Antibody replacements at the NdhS interface

The target is NADH dehydrogenase subunit S (NdhS) from Thermosynechococcus: MASDLIITILPGMTVKVTNPNDTYYQFQGIVQRVTDGKVAVLFEGGNWDKLVTFQASELEPVVSTPKKKAQAKK

The starting antibody Fv, with each chain numbered sequentially: VH: QVQLVQSGAEVKKPGASVKVSCKASGYTFTSSLIHWVRQAPGQGLEWMGYILPANGYTNYHQNFKDRVTMTRDTSISTAYMELSRLRSDDTAVYYCARVDLETDNQNIMDPWGQGTTVTVSS VL: DIVMSQSPSSLSASVGDRVTITCKSSQSVSFKDFGENELAWYQQKPGKSPKLLIYWADKLESGVPDRFSGSGSGTDFTLTISSLQPEDFATYYCQQYLKRYTFGQGTKLEIK

Co-folded model of the target and the binder:
């Protein structure tokens, strides 16, 4: 489990859509639920939101690290 | 027995910051989310955000995103919530709550910590 | 945010009464892809933290007395206490967890 830090999609993670044929290609969203290989991702904008289900293979985690602003101090 | 134990009550002045701790026991800390929910006196529950202790991912409600920081220390199974630039309307009981990711119910808050009262007054 | 509205805001009832509390969401909390309603009910007694009663709208959490039940789907949900006991004096909250997390404003139940 600990050895799968980046390749395991868990609820609560931010992910990016990597399927270039998907309407949401390169959009980022929050994993709301993971069950039976299905990953529910919440996308949000100004006055809209959309919950869309993907296969885990269509997503990659977005690393939750401080942006390069660390060079400019947080 | 799964348990979340929070730090003690705080009294703060407007403009200060507060950092509340939530120590987990009885389960694998990195296999769950820790949510933070607050409750102003006589009011309902307000979701603030969560942290995923396994990797430090956070998600904050829009109302708090500019003032809240959630962190954790996995070596002592403890989550933290820091709220800055406090105002009098931040007076509330602050709860942490666990969401177990190893069950089918990956969004159910159980158990909750005992709560930490934060009072913001001049 | 999905807005959760509870009714009534408060009520008084006697031991042994059947009590119903309703919760209405501003949009469906039914997750078609998983076949569940993403709705929970919590009980909060005065001075205590909330306690989970029901999840997926109608599934009773372990250790919760079976006088509690949940029903409904989509946008309209009900918590029922079939025979009210003195220890049921509390505030009850519904919560959606389909799109982030939103609590209802609460229903305060007083025992006569």
């Amino acid at each position: 489990m600990a050895s799968d830090l980046i390749i395991t999609i868990l609820p609560g993670m931010t992910v990016k859509v990597t399927n270039p044929n998907d309407t949401y290609y390169q959009f980022q969203g929050i994993v709301q639920r993971v069950t039976d290989g299905k990953v529910a991702v919440l996308f949000e904008g100004g006055n809209w939101d959309k919950l869309v289900t993907f296969q885990a293979s269509e997503l990659e985690p977005v690393v939750s690290t401080p942006k390069k602003k660390a060079q400019a101090k947080k | 027995q799964v348990q979340l134990v929070q730090s003690g009550a705080e009294v703060k002045k407007p403009g200060a910051s507060v950092k509340v701790s939530c120590k987990a026991s009885g389960y694998t800390f990195t296999s769950s989310l820790i949510h933070w929910v607050r409750q102003a006196p006589g009011q309902g529950l307000e979701w603030m955000g969560y942290i995923l202790p396994a990797n430090g991912y956070t998600n904050y409600h829009q109302n708090f995103k500019d003032r809240v920081t959630m962190t954790r220390d996995t070596s002592i199974s403890t989550a933290y919530m820091e709220l800055s630039r406090l105002r009098s309307d931040d007076t509330a009981v602050y709860y942490c709550a666990r969401v177990d990711l190893e069950t089918d119910n990956q969004n159910i808050m159980d158990p909750w910590g005992q709560g930490t009262t934060v009072t913001v007054s001049s | 945010d999905i807005v959760m509205s509870q009714s009534p805001s408060s009520l008084s009832a006697s031991v042994g009464d059947r009590v119903t509390i309703t919760c209405k969401s501003s949009q469906s909390v039914s997750f078609k892809d998983f076949g569940e309603n993403e709705l929970a009910w919590y009980q909060q007694k005065p001075g205590k933290s909330p306690k989970l009663l029901i999840y997926w709208a109608d599934k009773l959490e372990s250790g919760v007395p079976d006088r509690f039940s949940g029903s409904g789907s989509g946008t309209d949900f009900t918590l029922t206490i079939s025979s009210l006991q003195p220890e049921d004096f509390a505030t009850y909250y519904c919560q959606q967890y389909l799109k982030r997390y939103t609590f209802g404003q609460g229903t305060k139940l007083e025992i006569k």

Every structure and outcome here comes from prediction, and none has been measured.

Mutant 1. What happens when light Asp33 to Gln and light Phe34 to Lys are made together in CDR-L1? Result: The mutant is far inferior by the score to the starting design, which remains the baseline. Light Asp33 hydrogen-bonds to target Thr53 and, through its backbone, to target Lys38, while light Phe34 rests against target Arg33, Thr35 and Lys38. The mutant has no reliably modelled position. A lysine may be unwelcome beside those positive charges, but the replacements are not tested separately.

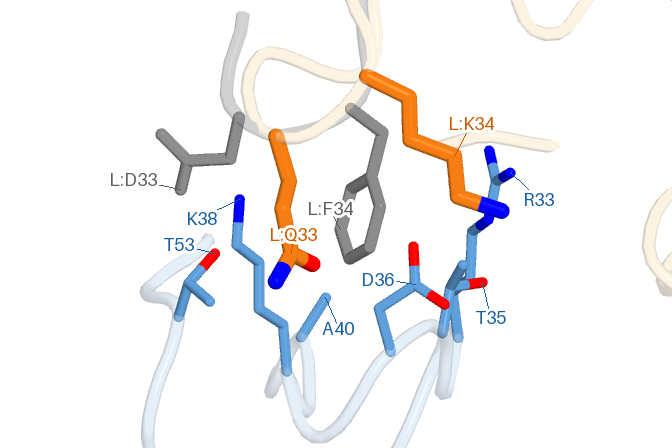
Light Asp33 to Gln and Phe34 to Lys, overlaid on the baseline pose, with old side chains gray, new ones orange, and target residues including Arg33, Lys38 and Thr53 blue. Here and below, any dashes link polar atoms that lie close in one sampled model; the text goes by what most predictions agree on, which may be fewer bonds.

Mutant 2. How does light Glu38 to Trp, also in CDR-L1, compare? Result: It is about level by the score and is not kept. The salt bridge to target Arg33 gives way to packing against that arginine, which also gains contacts with light Trp56 and the backbone of heavy Asp104. These may compensate for the lost charge pair.

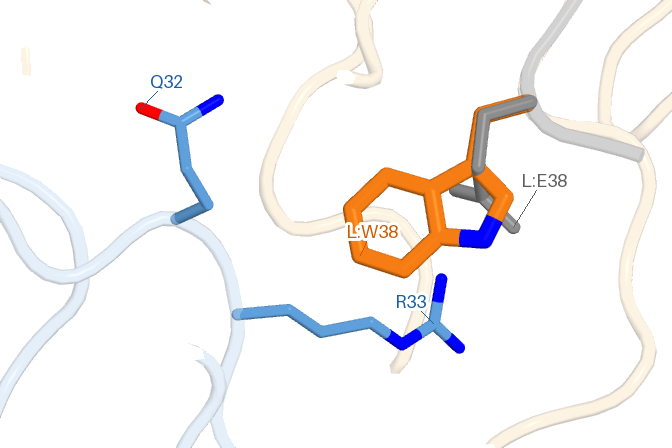
Light Glu38 to Trp beside target Gln32 and Arg33.

Mutant 3. What comes of pairing heavy Asn59 to Trp in CDR-H2 with light Lys99 to Asn in CDR-L3? Result: By the score, the pair is far inferior. In the baseline, heavy Asn59 touches target Ile30, and light Lys99 lies along target Leu42 and Asp49, forming a salt bridge with the latter. No dependable complex is predicted for the mutant. Crowding by tryptophan or the shorter reach of asparagine could be responsible.

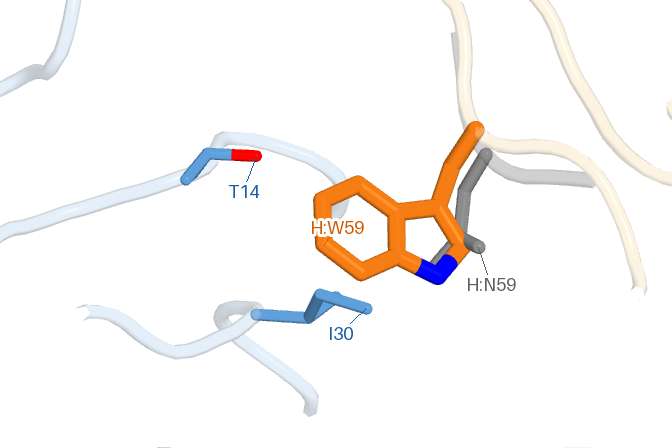
Heavy Asn59 to Trp, overlaid on the baseline pose near target Thr14 and Ile30.

Mutant 4. What does light Phe34 to Val do in CDR-L1? Result: This single replacement is far inferior by the score. The phenylalanine ring spans target Arg33, Thr35 and Lys38, and without it the antibody cannot be placed with confidence. Arginine and lysine have long hydrocarbon stems that can support a flat ring, and valine is probably too small to cover them.

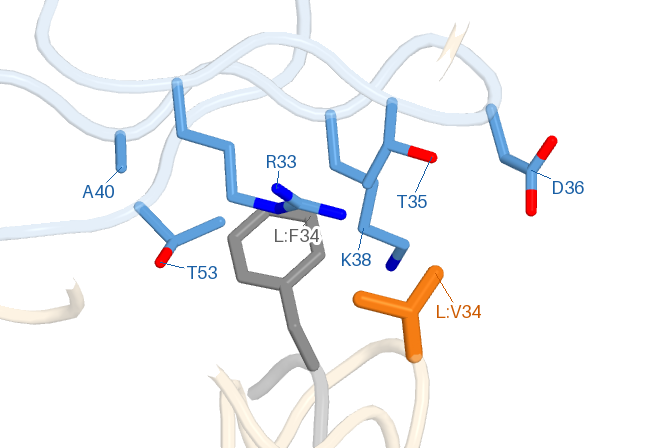
Light Phe34 to Val among target Arg33, Thr35, Lys38 and Ala40.

Mutant 5. How does heavy Ala54 to Val fare in CDR-H2? Result: It is superior by the score and becomes the baseline. Alanine only grazes target Leu5, and valine only grazes target Leu10. A little more nonpolar surface may suit this edge of the site, but contacts so faint do not explain the gain.

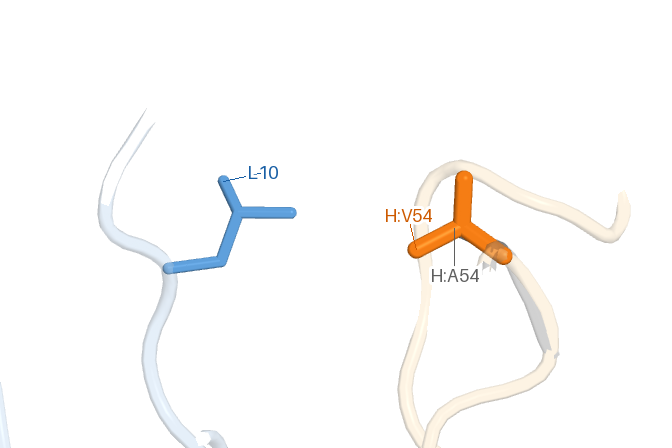
Heavy Ala54 to Val near target Leu10.

Mutant 6. What follows from heavy Asn107 to His in CDR-H3? Result: The mutant is inferior by the score and is set aside. Histidine retains the hydrogen bond to the backbone of target Gln32 and adds packing against that residue. However, the backbones of light Tyr97 and Arg100 lose their hydrogen bonds to the same glutamine, and light Lys99 no longer packs against target Asp49. The larger ring seems to keep its own contact at the expense of its neighbours.

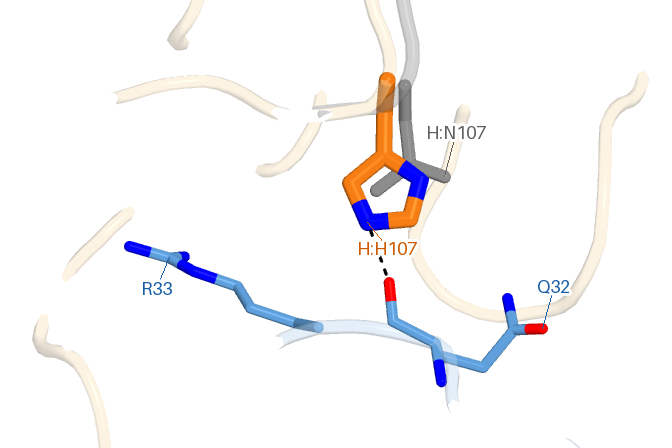
Heavy Asn107 to His with target Gln32 and Arg33.

Mutant 7. What is the effect of light Lys99 to Ile in CDR-L3? Result: Superior by the score, this mutant is the new baseline. Isoleucine still lies against target Leu42 and Asp49, and light Arg100 takes over the salt bridge to the aspartate. Heavy Asn107 gains a hydrogen bond to target Gln32, although those from heavy Tyr50 to target Gly12 and from the light Arg100 backbone to target Gln32 disappear. Nonpolar packing appears to matter more here than charge, which a neighbour can supply.

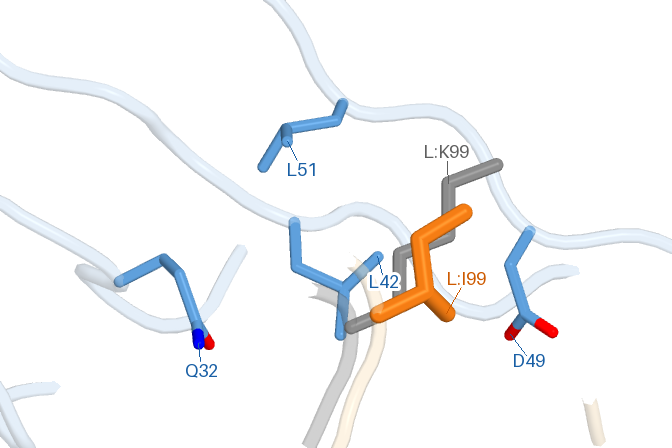
Light Lys99 to Ile beside target Leu42, Asp49 and Leu51.

Mutant 8. Where does heavy Gln106 to Trp, in CDR-H3, leave the design? Result: It leaves it far inferior by the score. Glutamine fits against target Pro11 and Val34 and hydrogen-bonds to the valine's backbone. With tryptophan, the predicted arrangement is too uncertain to interpret. A bulky, rigid ring probably cannot reproduce the fit of the slender amide.

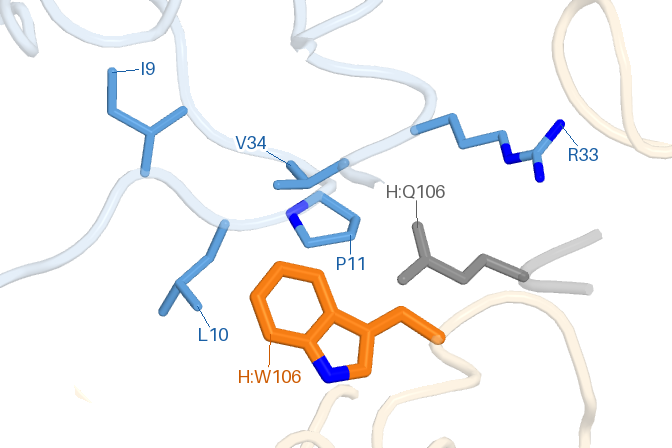
Heavy Gln106 to Trp near target Pro11, Arg33 and Val34.

Mutant 9. What about light Ile99 to Asn in CDR-L3? Result: Asparagine is far inferior by the score, so isoleucine stays. The baseline's packing against target Leu42 and Asp49 gives way to an unreliable model of the complex. A short polar side chain probably lacks the hydrocarbon surface that both isoleucine and lysine offer. This suggests that the same asparagine could have been enough to set back mutant 3.

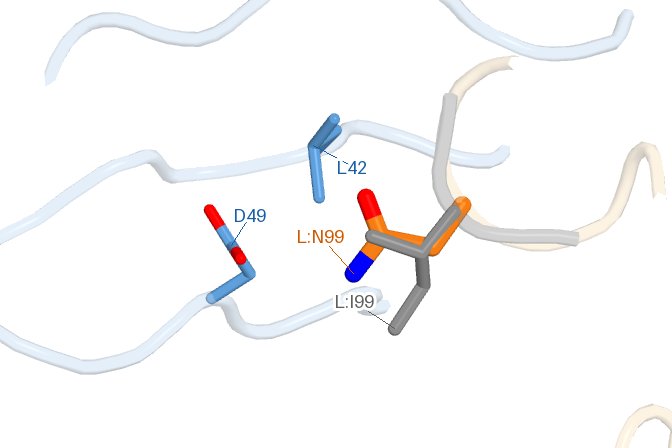
Light Ile99 to Asn, overlaid on the baseline pose with target Leu42 and Asp49.

Mutant 10. How does the design respond to light Phe31 to Leu in CDR-L1? Result: The score is essentially unchanged, and the baseline keeps phenylalanine. The ring contacts target Ala40 and Leu51, whereas leucine contacts target Arg33 and Leu51. This patch seems to accept a sizeable hydrophobic side chain whether or not it is aromatic.

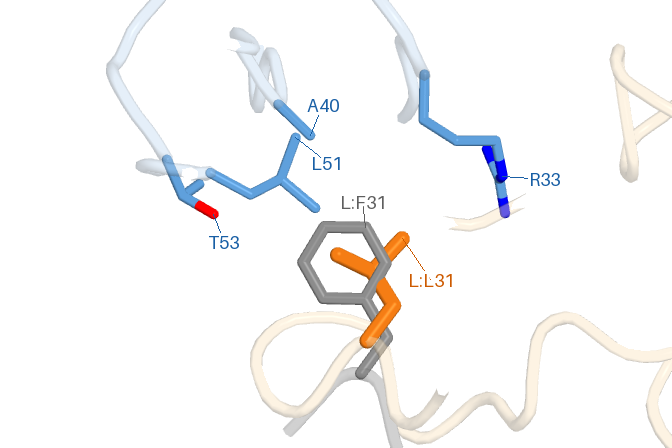
Light Phe31 to Leu among target Arg33, Ala40 and Leu51.

Mutant 11. What does heavy Gln106 to Val bring to CDR-H3? Result: The mutant is far inferior by the score. It has no trustworthy placement on the target, and a valine side chain cannot make glutamine's hydrogen bond to the backbone of target Val34. Since both a larger and a smaller residue fare badly, the position likely depends on glutamine's combination of reach and polar tip.

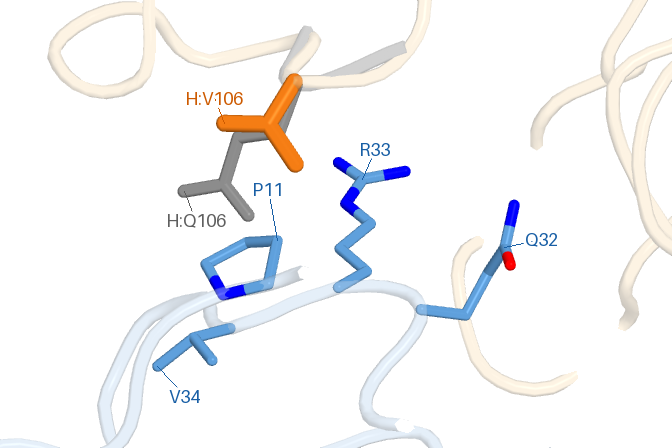
Heavy Gln106 to Val, overlaid on the baseline pose near target Pro11 and Val34.

Mutant 12. What if light Phe31 to Lys is combined with light Ile99 to Tyr? Result: The combination is far inferior by the score. In the baseline, light Phe31 covers target Ala40 and Leu51, and light Ile99 meets target Leu42 and Asp49. The mutant's contacts cannot be read with confidence. Lysine may bring charge onto a nonpolar patch near target Arg33, or tyrosine may be too large for its space, but neither effect is isolated.

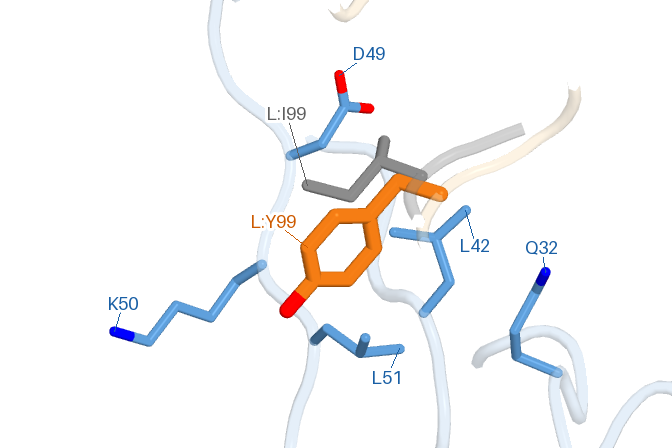
Light Ile99 to Tyr, overlaid on the baseline pose beside target Leu42, Asp49 and Leu51.

Mutant 13. How does light Arg100 to Leu turn out in CDR-L3? Result: By the score it is far inferior, and arginine is retained. The salt bridges to target Glu44 and Asp49 vanish, and leucine offers only a hydrogen bond from its backbone to target Gln32. Light Ile99 also loses contact with target Asp49, and heavy Asn107 loses its bond to the side chain of target Gln32. This acidic patch appears to need a positive partner.

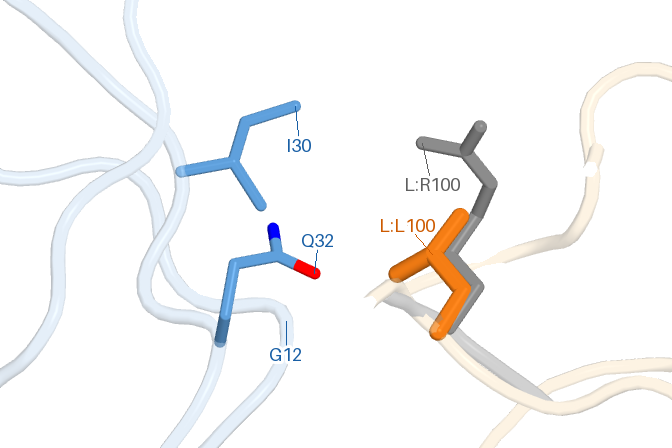
Light Arg100 to Leu near target Gly12, Ile30 and Gln32, with the baseline antibody overlaid on the mutant's pose.

Mutant 14. What do heavy Tyr57 to Glu in CDR-H2 and light Glu36 to Thr in CDR-L1 do together? Result: The pair is superior by the score, and both enter the baseline. Tyrosine lies against target Met13 and Thr14 and hydrogen-bonds to the backbone of target Val62. Glutamate instead bonds to the backbone and side chain of target Thr14 while touching target Met13 and Val63. Light Thr36 trades a salt bridge with target Arg33 for a hydrogen bond. A carboxylate suits the donor groups of target Thr14, but the gain could come from either replacement or both.

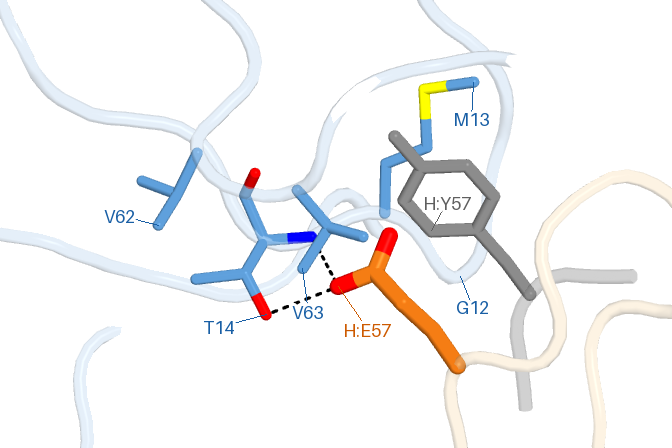
Heavy Tyr57 to Glu with target Met13, Thr14, Val62 and Val63.

Mutant 15. How does heavy Asn59 to Gln compare in CDR-H2? Result: It is roughly even by the score and is not carried forward. Asparagine by now only brushes target Ile30, while the longer glutamine settles against it. The closer contact brings no clear predicted benefit.

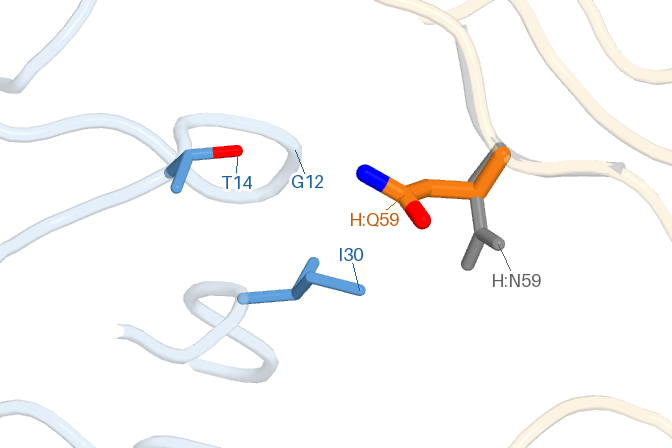
Heavy Asn59 to Gln near target Gly12, Thr14 and Ile30.

Mutant 16. What happens with heavy Leu52 to Asn and heavy Glu57 to Phe, both in CDR-H2? Result: Together they are far inferior by the score. Asparagine exchanges leucine's packing against target Met13 for a hydrogen bond to the backbone of target Pro11. Phenylalanine touches target Gly12 and Met13 but gives up the bonds to target Thr14. In CDR-H3, heavy Gln106 loses contact with target Pro11, and heavy Asn107 loses its bonds to target Gln32. These losses may outweigh the new contacts, though each replacement's share is unknown.

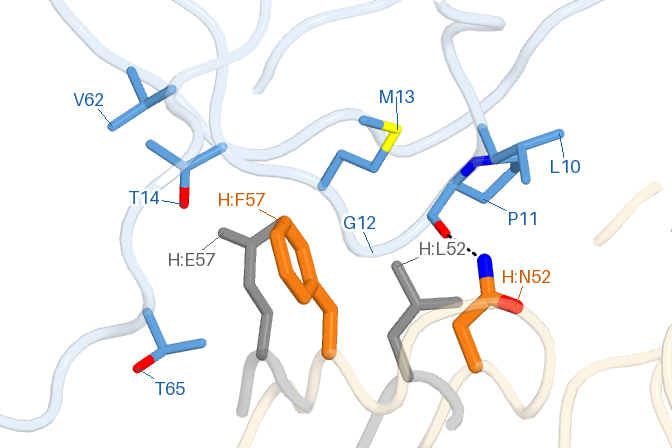
Heavy Leu52 to Asn and Glu57 to Phe along target Pro11, Gly12, Met13 and Thr14.

Mutant 17. What is the effect of heavy Asn55 to Ser in CDR-H2? Result: The mutant is on a par with the baseline by the score, and asparagine stays. Asparagine skims target Met13, Val63, Ser64 and Pro66, while serine just reaches target Thr65. Neither is closely engaged, which probably explains the tolerance.

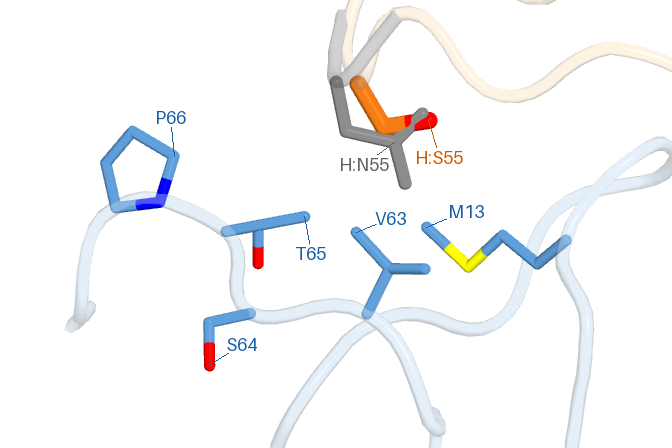
Heavy Asn55 to Ser near target Met13, Val63, Ser64, Thr65 and Pro66.

The best design overall is mutant 14, which carries heavy Ala54 to Val, heavy Tyr57 to Glu, light Glu36 to Thr and light Lys99 to Ile. It is far superior to the start by the score, and its interface is predicted with confidence.

Its sequence is: VH: QVQLVQSGAEVKKPGASVKVSCKASGYTFTSSLIHWVRQAPGQGLEWMGYILPVNGETNYHQNFKDRVTMTRDTSISTAYMELSRLRSDDTAVYYCARVDLETDNQNIMDPWGQGTTVTVSS VL: DIVMSQSPSSLSASVGDRVTITCKSSQSVSFKDFGTNELAWYQQKPGKSPKLLIYWADKLESGVPDRFSGSGSGTDFTLTISSLQPEDFATYYCQQYLIRYTFGQGTKLEIK

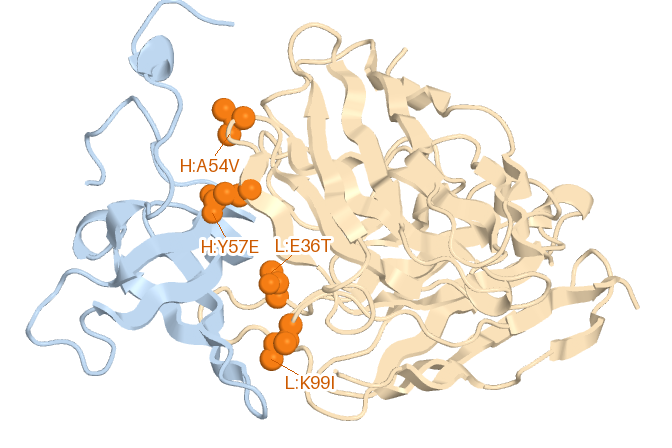
The whole final complex, with the target pale blue, the antibody pale orange, and side chains that differ from the start as orange spheres.

What does NdhS want from a binder? On the light chain, the predictions favor a broad ring at position 34 over target Arg33, Thr35 and Lys38, and a hydrophobic phenylalanine or leucine at 31 against target Leu51. They also favor isoleucine at light 99 against target Leu42, next to an arginine at light 100 that pairs with target Glu44 and Asp49. Target Arg33 seems less particular, accepting glutamate or tryptophan at light 38 and glutamate or threonine at light 36.

On the heavy chain, the predictions favor the amides of Gln106 and Asn107, which reach the target backbone at Val34 and Gln32. They prefer valine to alanine at heavy 54. Heavy Leu52 against target Met13 and heavy Glu57 bonded to target Thr14 also belong to the favored arrangement, though their support comes only from paired replacements.

The predictions argue against shrinking light Phe34 to valine, putting a short polar residue at light 99, removing the charge of light Arg100, or trading the heavy CDR-H3 amides for side chains of a different shape.